The target was the hydrogenase maturation factor HypA from the Bacteroidota/Chlorobiota group, possibly one domain of it.

Target sequence: MHELSIVMGIINIAEDQARREGALAIEEIELEIGCLTTVEMAAFEAAWKQAVKATLLEHAVKMIERTPGRAACLECGEQFALNNLYDACPQCNSHLLNITQGKALRVRSLVIREDKPLHS

Starting binder sequence: QEVYYYPVPEYEYGADGRRYRGIREYEYPARFNGRDIIVKVRVYYADDDDDDDDDDARYKLTLDDEQEV

Predicted complex (target, then binder):
Amino acid sequence: MHELSIVMGIINIAEDQARREGALAIEEIELEIGCLTTVEMAAFEAAWKQAVKATLLEHAVKMIERTPGRAACLECGEQFALNNLYDACPQCNSHLLNITQGKALRVRSLVIREDKPLHS
Amino acid sequence: QEVYYYPVPEYEYGADGRRYRGIREYEYPARFNGRDIIVKVRVYYADDDDDDDDDDARYKLTLDDEQEV
């Protein structure tokens, strides 16, 4: 499943980062999933629910930003919202586009909790 | 790995309403979904002391892209 593989990758990055900082748990995770990615959100949510069990993320608050697609036409320079990856420039009908937003798939932030002994 | 000290205070907020003060940032290479990326991390420490559990510390970490190395 494409979404499960993506979810596992996110969990690996988040846990690796949390462990680098000595975390006992991740309390919040903020994700960016661009609207031009092929991620199906219902499948992503279902995979997430199962995959976070017994991980540092099991009880985390998950926040997802769906960033809209944007492109600049390489033929005419027009900048525009891009709703589908393969759509053409609305001004000149060119398919030569520089996609400037909407393809990101990443962890934006974590809030971690670490247990420090009271008074050394 | 290089660690950058923040020259000017920056703040972030968590979903819990806490304010976090930026203290450092660094980068490291990683793999995501079969691809090499560079993860840039900004570390923010909880900037209030209303935490009634003094044994726990909370940090907000912001991670910037870069998907390729």

Every structure, gain, loss and tie described here was computed, and none was measured.

## Mutant 1: Leu63 to His

Changing binder Leu63 to His was predicted to make binding far weaker, and the starting design remained the reference. Leu63, in strand 5, had packed against target Gln17, Val107 and Leu110 while pairing its backbone with Arg108. The mutant had no reliable pose. A polar ring probably suited this largely hydrophobic site poorly.

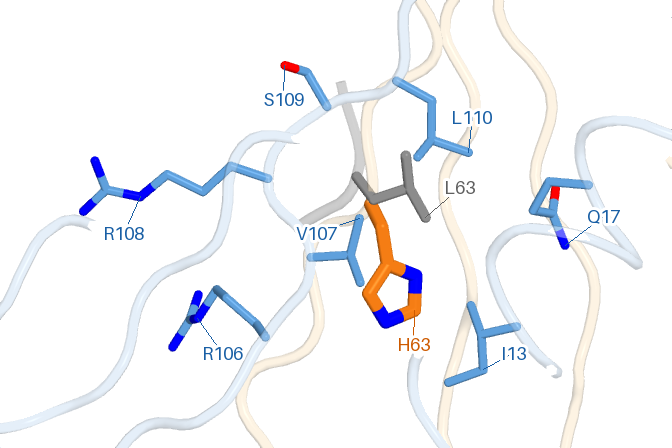
Leu63 to His near target Gln17, Val107 and Leu110, with the old side chain gray, the new one orange and target residues blue. Only one of the repeated predictions is pictured each time, with dashes for its possible hydrogen bonds; the description keeps to bonds found in a majority of the models.

## Mutant 2: Leu63 to Ala

The modelled interface after Leu63 to Ala was far less stable. Again the binder could not be placed with confidence. Alanine is nonpolar but short, so the two mutants together suggested that this site needed both bulk and hydrophobicity.

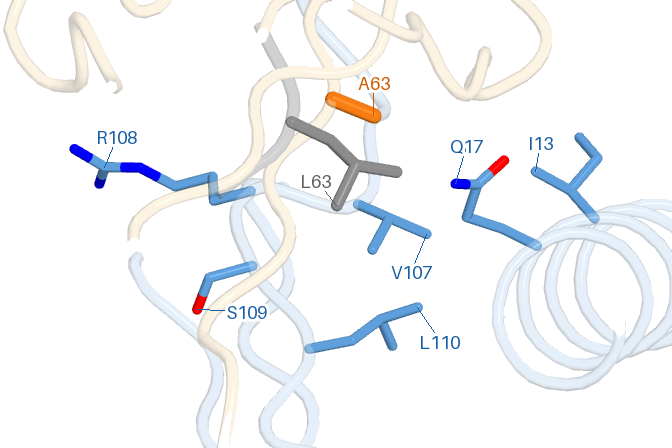
Leu63 to Ala beside target Gln17, Val107 and Leu110.

## Mutant 3: Tyr6 to Pro

Tyr6 to Pro — predicted call: far better. This became the reference. Neither residue at this loop position made lasting contact with the target. Elsewhere, binder Leu63 gained a backbone hydrogen bond to target Arg106 but left Leu110, and binder Asp65 stopped packing on Arg106. Proline may have stiffened the loop, but the contacts did not explain so large a gain.

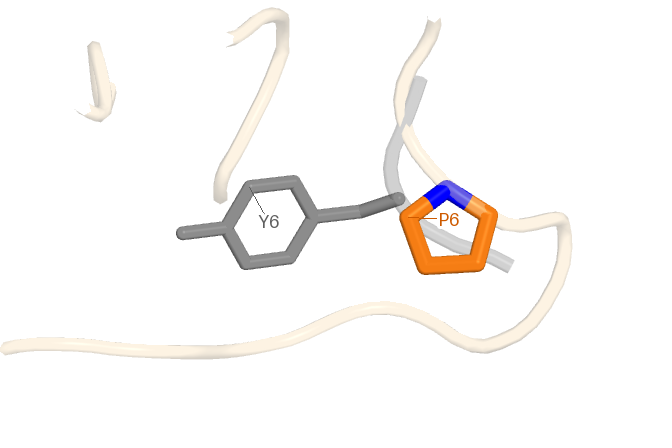
Tyr6 to Pro, with no target residue near enough to draw.

## Mutant 4: Tyr26 to Ser, Asn33 to Val, Lys60 to Glu, Glu68 to Tyr

Adding these mutations was expected to weaken binding greatly, and no dependable pose emerged. Binder Tyr26, in strand 3, had hydrogen-bonded to target Gln17 and Glu21, and Lys60 had rested on target Val111. Loop residues Asn33 and Glu68 had made little or no contact. Serine was perhaps too short to replace tyrosine, though no mutation was isolated.

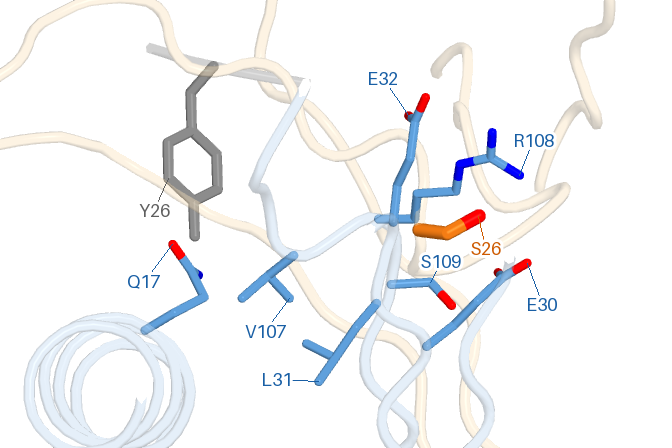
Tyr26 to Ser, laid onto the earlier pose, with target residues including Gln17 and Val107.

## Mutant 5: Tyr59 to Lys, Lys60 to Gln, Asp64 to Ala, Gln67 to Ile

The interface after these mutations was modelled as much less stable. Binder Lys59 kept tyrosine's contacts with target Ile112 and Glu114 and added salt bridges to Glu21 and Glu114, while Ile67 paired backbones with target Leu105. However, Gln60 traded target Val111 for Ser109, and Ala64 gave up a salt bridge to Arg106. Binder Ala15 also lost its backbone hydrogen bond to target Glu28, and Asp56 its salt bridge to Arg113. These scattered losses apparently outweighed the additions.

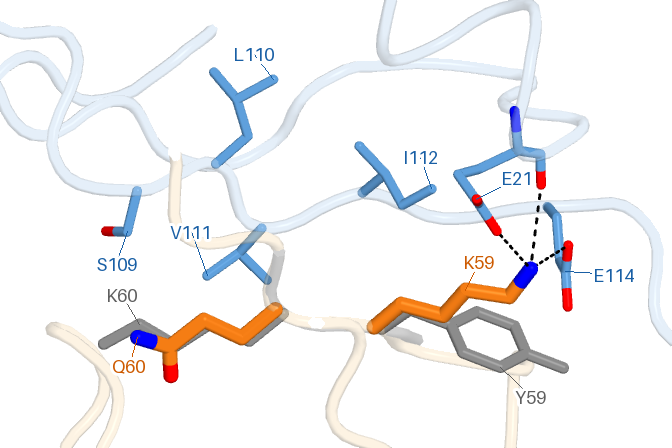
Tyr59 to Lys and Lys60 to Gln among target Glu21, Ser109, Val111, Ile112 and Glu114.

## Mutant 6: Ile37 to Trp, Tyr59 to Asn, Leu61 to Gln, Gln67 to Trp

These four mutations — predicted call: far worse. The pose was unresolved. In strand 5, binder Tyr59 had covered target Ile112 and Glu114, and Leu61 had lain against Gln17, Glu21 and Ile112. Polar amides probably covered Ile112 poorly, although the tryptophans, placed where contact had been faint, could also have interfered.

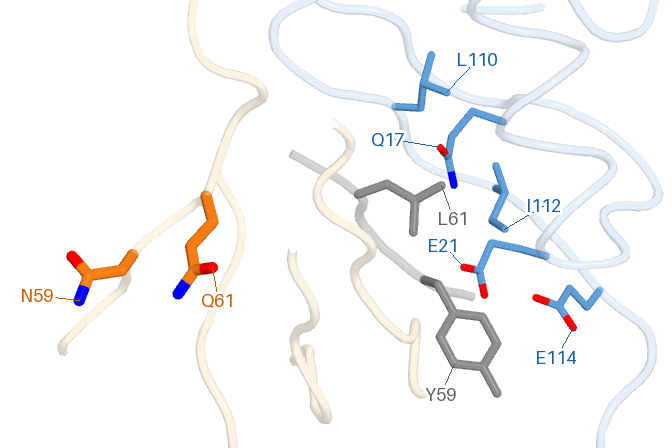
Leu61 to Gln and Tyr59 to Asn, laid onto the earlier pose, near target Gln17, Glu21 and Ile112.

## Mutant 7: Gly14 to Asp

Introducing Gly14 to Asp was predicted to make binding much weaker. In strand 2, glycine had only grazed target Glu28, whereas aspartate brought a like charge close to it. Binder Ala15 lost its backbone hydrogen bond to Glu28, and Arg58 stopped packing on target Glu27. With these particular neighbours, the charge may have disturbed the loop's hold.

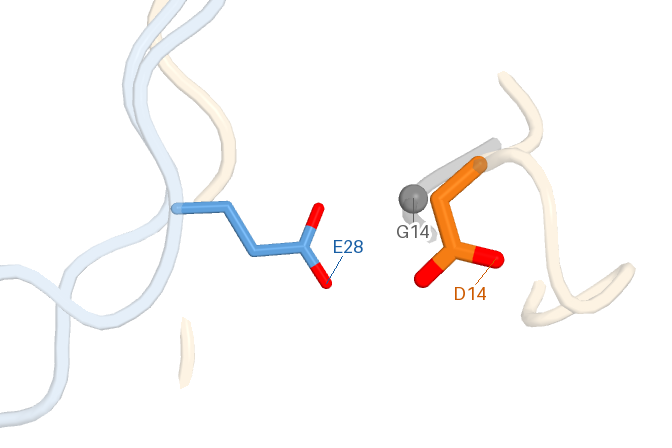
Gly14 to Asp next to target Glu28.

## Mutant 8: Asp54 to Leu, Ala57 to Glu, Lys60 to Tyr, Gln67 to Met

The computed interface after these mutations was far less stable. Binder position 54 stayed clear of the target, while Glu57 sat near the like-charged target Glu114 without alanine's backbone pairing. Tyr60 added packing on target Ser109, and Met67 on Leu105 through Val107. Yet binder Ala15 lost its bond to target Glu28, and Phe32 left target Ile13. The new packing seemingly could not compensate, and no single cause stood out.

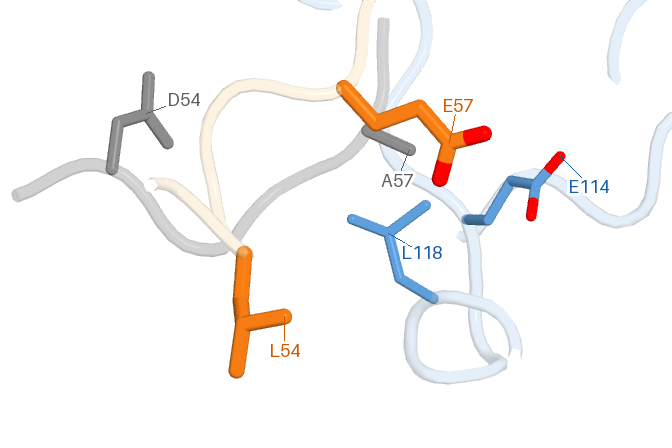
Ala57 to Glu and Asp54 to Leu, with the old binder laid onto the new pose, near target Glu114 and Leu118.

## Mutant 9: Tyr26 to Asn, Tyr59 to Leu, Lys60 to Arg, Leu61 to Gln

This set — predicted call: far worse. No trustworthy pose was found. The replaced side chains had hydrogen-bonded to target Gln17 and Glu21 and covered Val111 and Ile112. Gln61 was shared with mutant 6, hinting that this position needed a hydrophobic residue, but it was never tested alone.

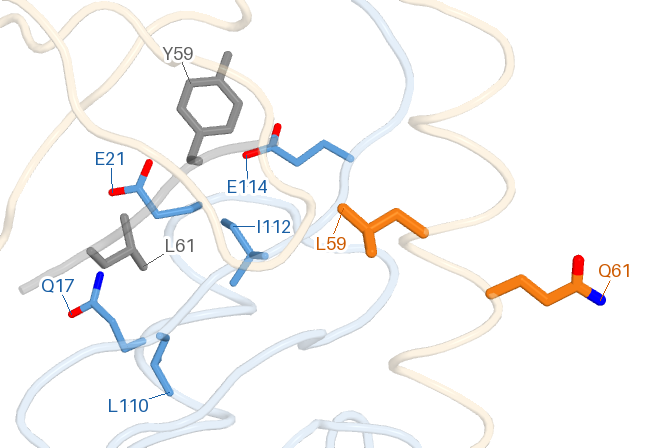
Leu61 to Gln and Tyr59 to Leu, laid onto the earlier pose, near target Gln17, Glu21 and Ile112.

## Mutant 10: Arg58 to Pro

Putting Pro in place of Arg58 was expected to weaken binding sharply. Binder Arg58 had formed a salt bridge with target Glu27 and leaned on Arg113, and the mutant had no convincing pose. Proline removed the charge and, lacking a backbone NH, probably distorted strand 5 between two residues that paired with the target.

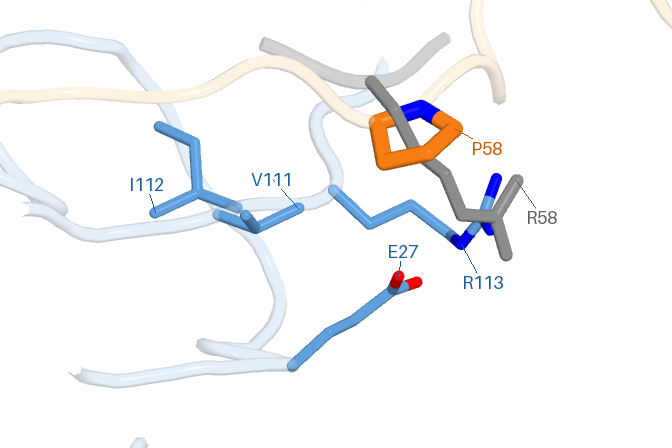
Arg58 to Pro near target Glu27 and Arg113.

## Mutant 11: Tyr28 to Arg

The modelled interface after Tyr28 to Arg was more stable, making this the reference. Like tyrosine, binder Arg28 in strand 3 hydrogen-bonded to target Gln17 and packed on Arg20, but it also formed a salt bridge with target Asp16. That pairing plausibly outweighed the like charge of Arg20, reduced packing on Gln17 and the loss of binder Leu63's bond to target Arg106.

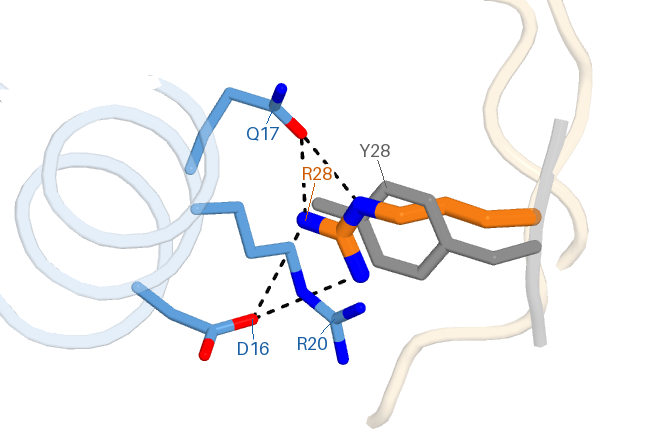
Tyr28 to Arg with target Asp16, Gln17 and Arg20.

## Mutant 12: Gly14 to Ser, Asp16 to Pro, Arg58 to Gln, Glu66 to Asp

These mutations — predicted call: far worse. Binder residues 14 to 16 lost contact with the target, including backbone hydrogen bonds to Glu28 and packing on Met63. Gln58 reached target Val111 but offered Glu27 only a hydrogen bond in place of a salt bridge. Asp66 lost an already faint contact. The detached loop and the missing charge were both plausible causes.

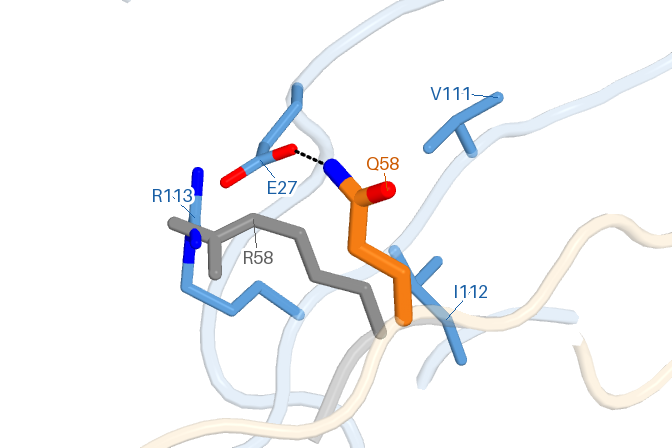
Arg58 to Gln near target Glu27, Val111 and Arg113.

## Mutant 13: Thr62 to Glu

Adding Thr62 to Glu was predicted to make binding weaker. Both side chains, in strand 5, only brushed target Arg108 and Ser109, and no salt bridge formed. The contacts left the decline unexplained, although threonine generally favours strands more than glutamate does.

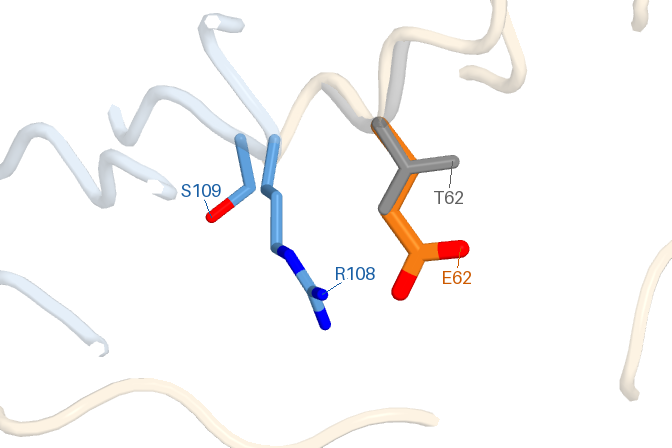
Thr62 to Glu beside target Arg108 and Ser109.

## Mutant 14: Asp16 to Asn

The computed interface after binder Asp16 to Asn was about as stable as before, so the reference stood. Asparagine removed a negative charge near target Glu27 and Glu28 but lost the backbone hydrogen bond to Glu28, while binder Tyr20 gained packing on target Val111. These effects may have cancelled.

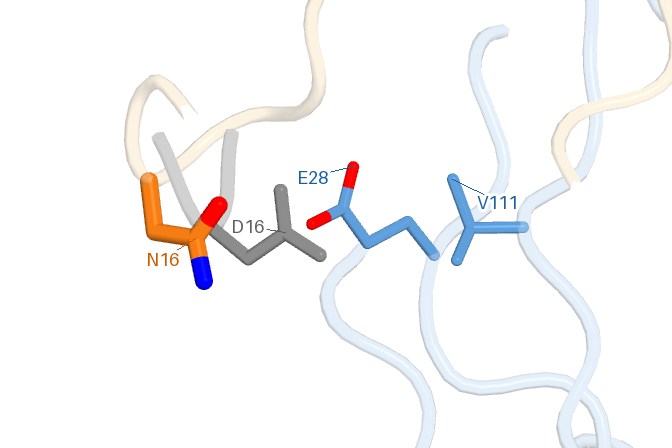
Asp16 to Asn near target Glu28 and Val111.

## Mutant 15: Ala57 to Glu

Ala57 to Glu — predicted call: no real difference. It was not kept. Binder position 57 retained its backbone pairing with target Glu114, a contact that does not involve the side chain. Glutamate alone was therefore unlikely to explain mutant 8.

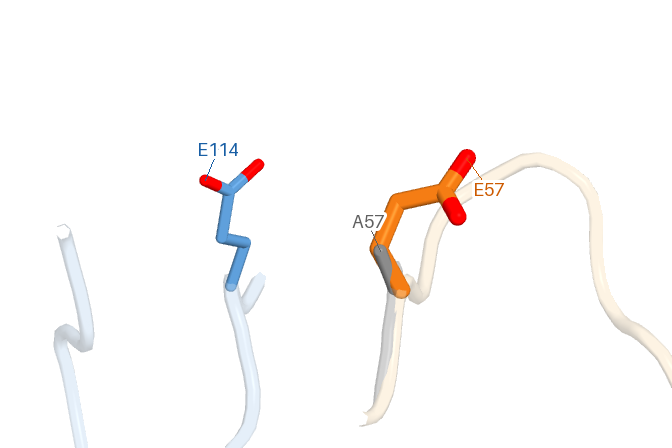
Ala57 to Glu beside target Glu114.

## Mutant 16: Ala15 to Pro

Changing Ala15 to Pro was expected to make binding far weaker. This binder loop residue lost its backbone hydrogen bond to target Glu28 and its packing on Met63, and binder Asp16 released Glu28 too. Proline has no backbone NH to donate to a carboxylate, which probably explained the detachment.

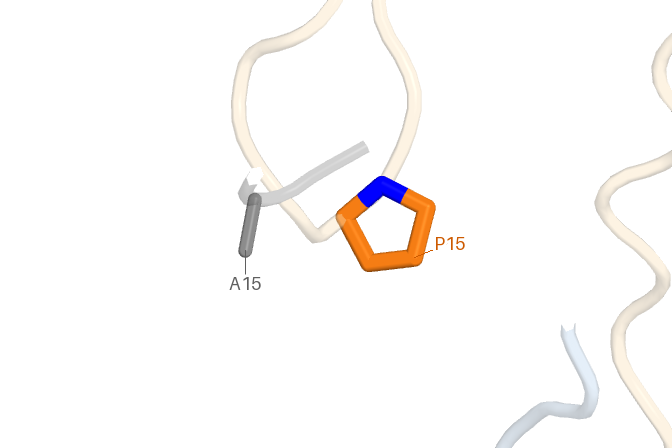
Ala15 to Pro, with the old binder laid onto the new pose and no target residue near enough to draw.

## Mutant 17: Asp56 to Tyr

The modelled interface after Asp56 to Tyr was roughly as stable as before, and the reference was unchanged. At the start of strand 5, tyrosine removed a like charge near target Asp115 and extended packing from Arg113 to Leu24, Glu114 and Asp115. The broader contact brought no evident benefit.

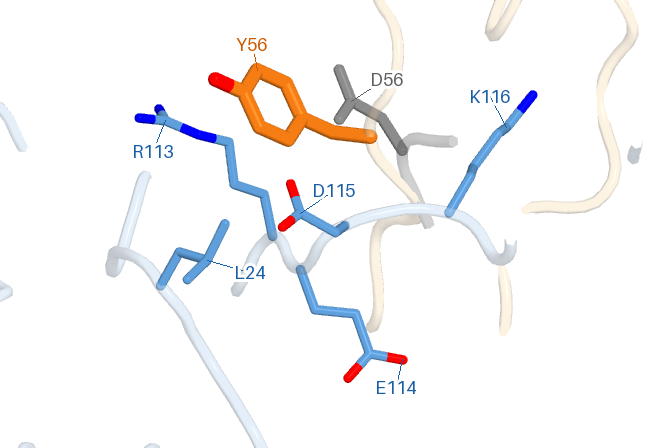
Asp56 to Tyr against target Leu24, Arg113, Glu114 and Asp115.

## Mutant 18: Gly14 to Asp, Ala15 to Ser, Asp55 to Gly, Asp56 to Tyr

This combination — predicted call: better. It became the reference. Binder Asp14 again lay near target Glu28, but Ser15 kept the backbone hydrogen bond to it and added a side-chain one, although binder Asp16 lost its own. Tyr56 packed on target Leu24 and Arg113, Gly55 made little contact, and binder Asp53 gained a salt bridge to target Lys116.

Asp14 alone had been harmful in an earlier reference and Tyr56 alone neutral, so the gain probably involved Ser15, Gly55 or their interplay with these two. Serine's extra bond may have made Asp14 tolerable.

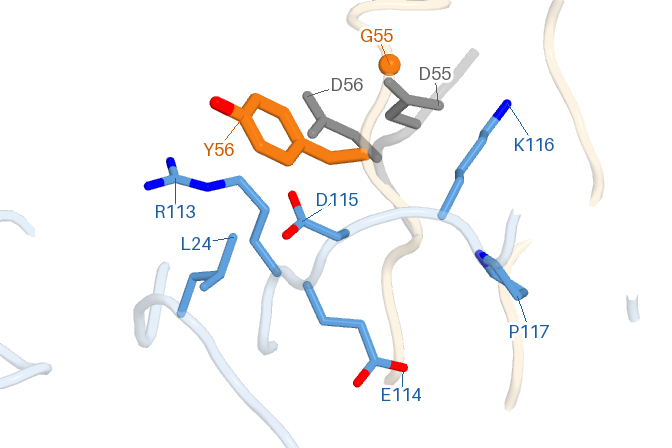
Asp56 to Tyr and Asp55 to Gly near target Leu24, Arg113 and Lys116.

## Final design

Mutant 18 was the best overall, with a confidently modelled interface and a predicted outcome far better than the start. It carried Pro6, Asp14, Ser15, Arg28, Gly55 and Tyr56.

Final binder sequence: QEVYYPPVPEYEYDSDGRRYRGIREYERPARFNGRDIIVKVRVYYADDDDDDDDGYARYKLTLDDEQEV

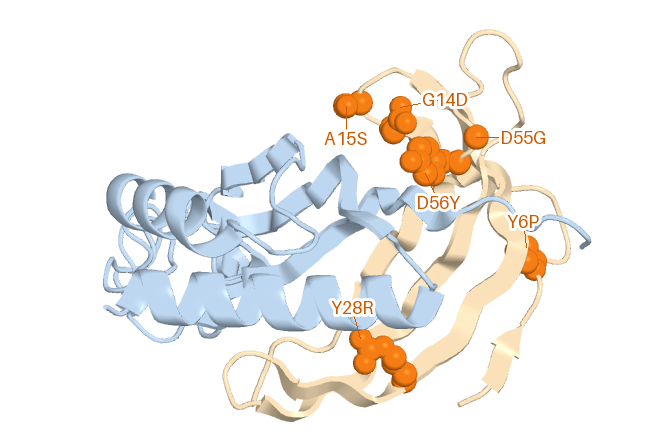
The final complex, with the target pale blue, the binder pale orange and the changed side chains as orange spheres.

## What the target wanted

The predictions favoured an unbroken strand 5, with binder residues 57, 59, 61 and 63 pairing backbones with target Glu114, Ile112, Leu110 and Arg108. Position 63 needed a bulky hydrophobic side chain such as leucine. Tyr59, Leu61 and the positive Arg58, opposite target Glu27, also appeared important, though largely on evidence from combined mutations.

Along the target's helix, arginine was preferred to tyrosine at binder position 28, where it reached target Asp16. Binder Tyr26 hydrogen-bonded to target Gln17 and Glu21, Arg24 paired with Glu21, and Phe32, never mutated, covered Gly9, Ile10 and Ile13. Binder position 15 favoured a small residue able to donate a backbone hydrogen bond to target Glu28, and every posed mutant that lost this bond fared far worse. Away from the interface, proline was favoured at position 6.

The predictions argued against proline at 15 or 58, histidine or alanine at 63, glutamate at 62, and aspartate at 14 on its own. Extra contacts elsewhere did not make up for losing the central ones.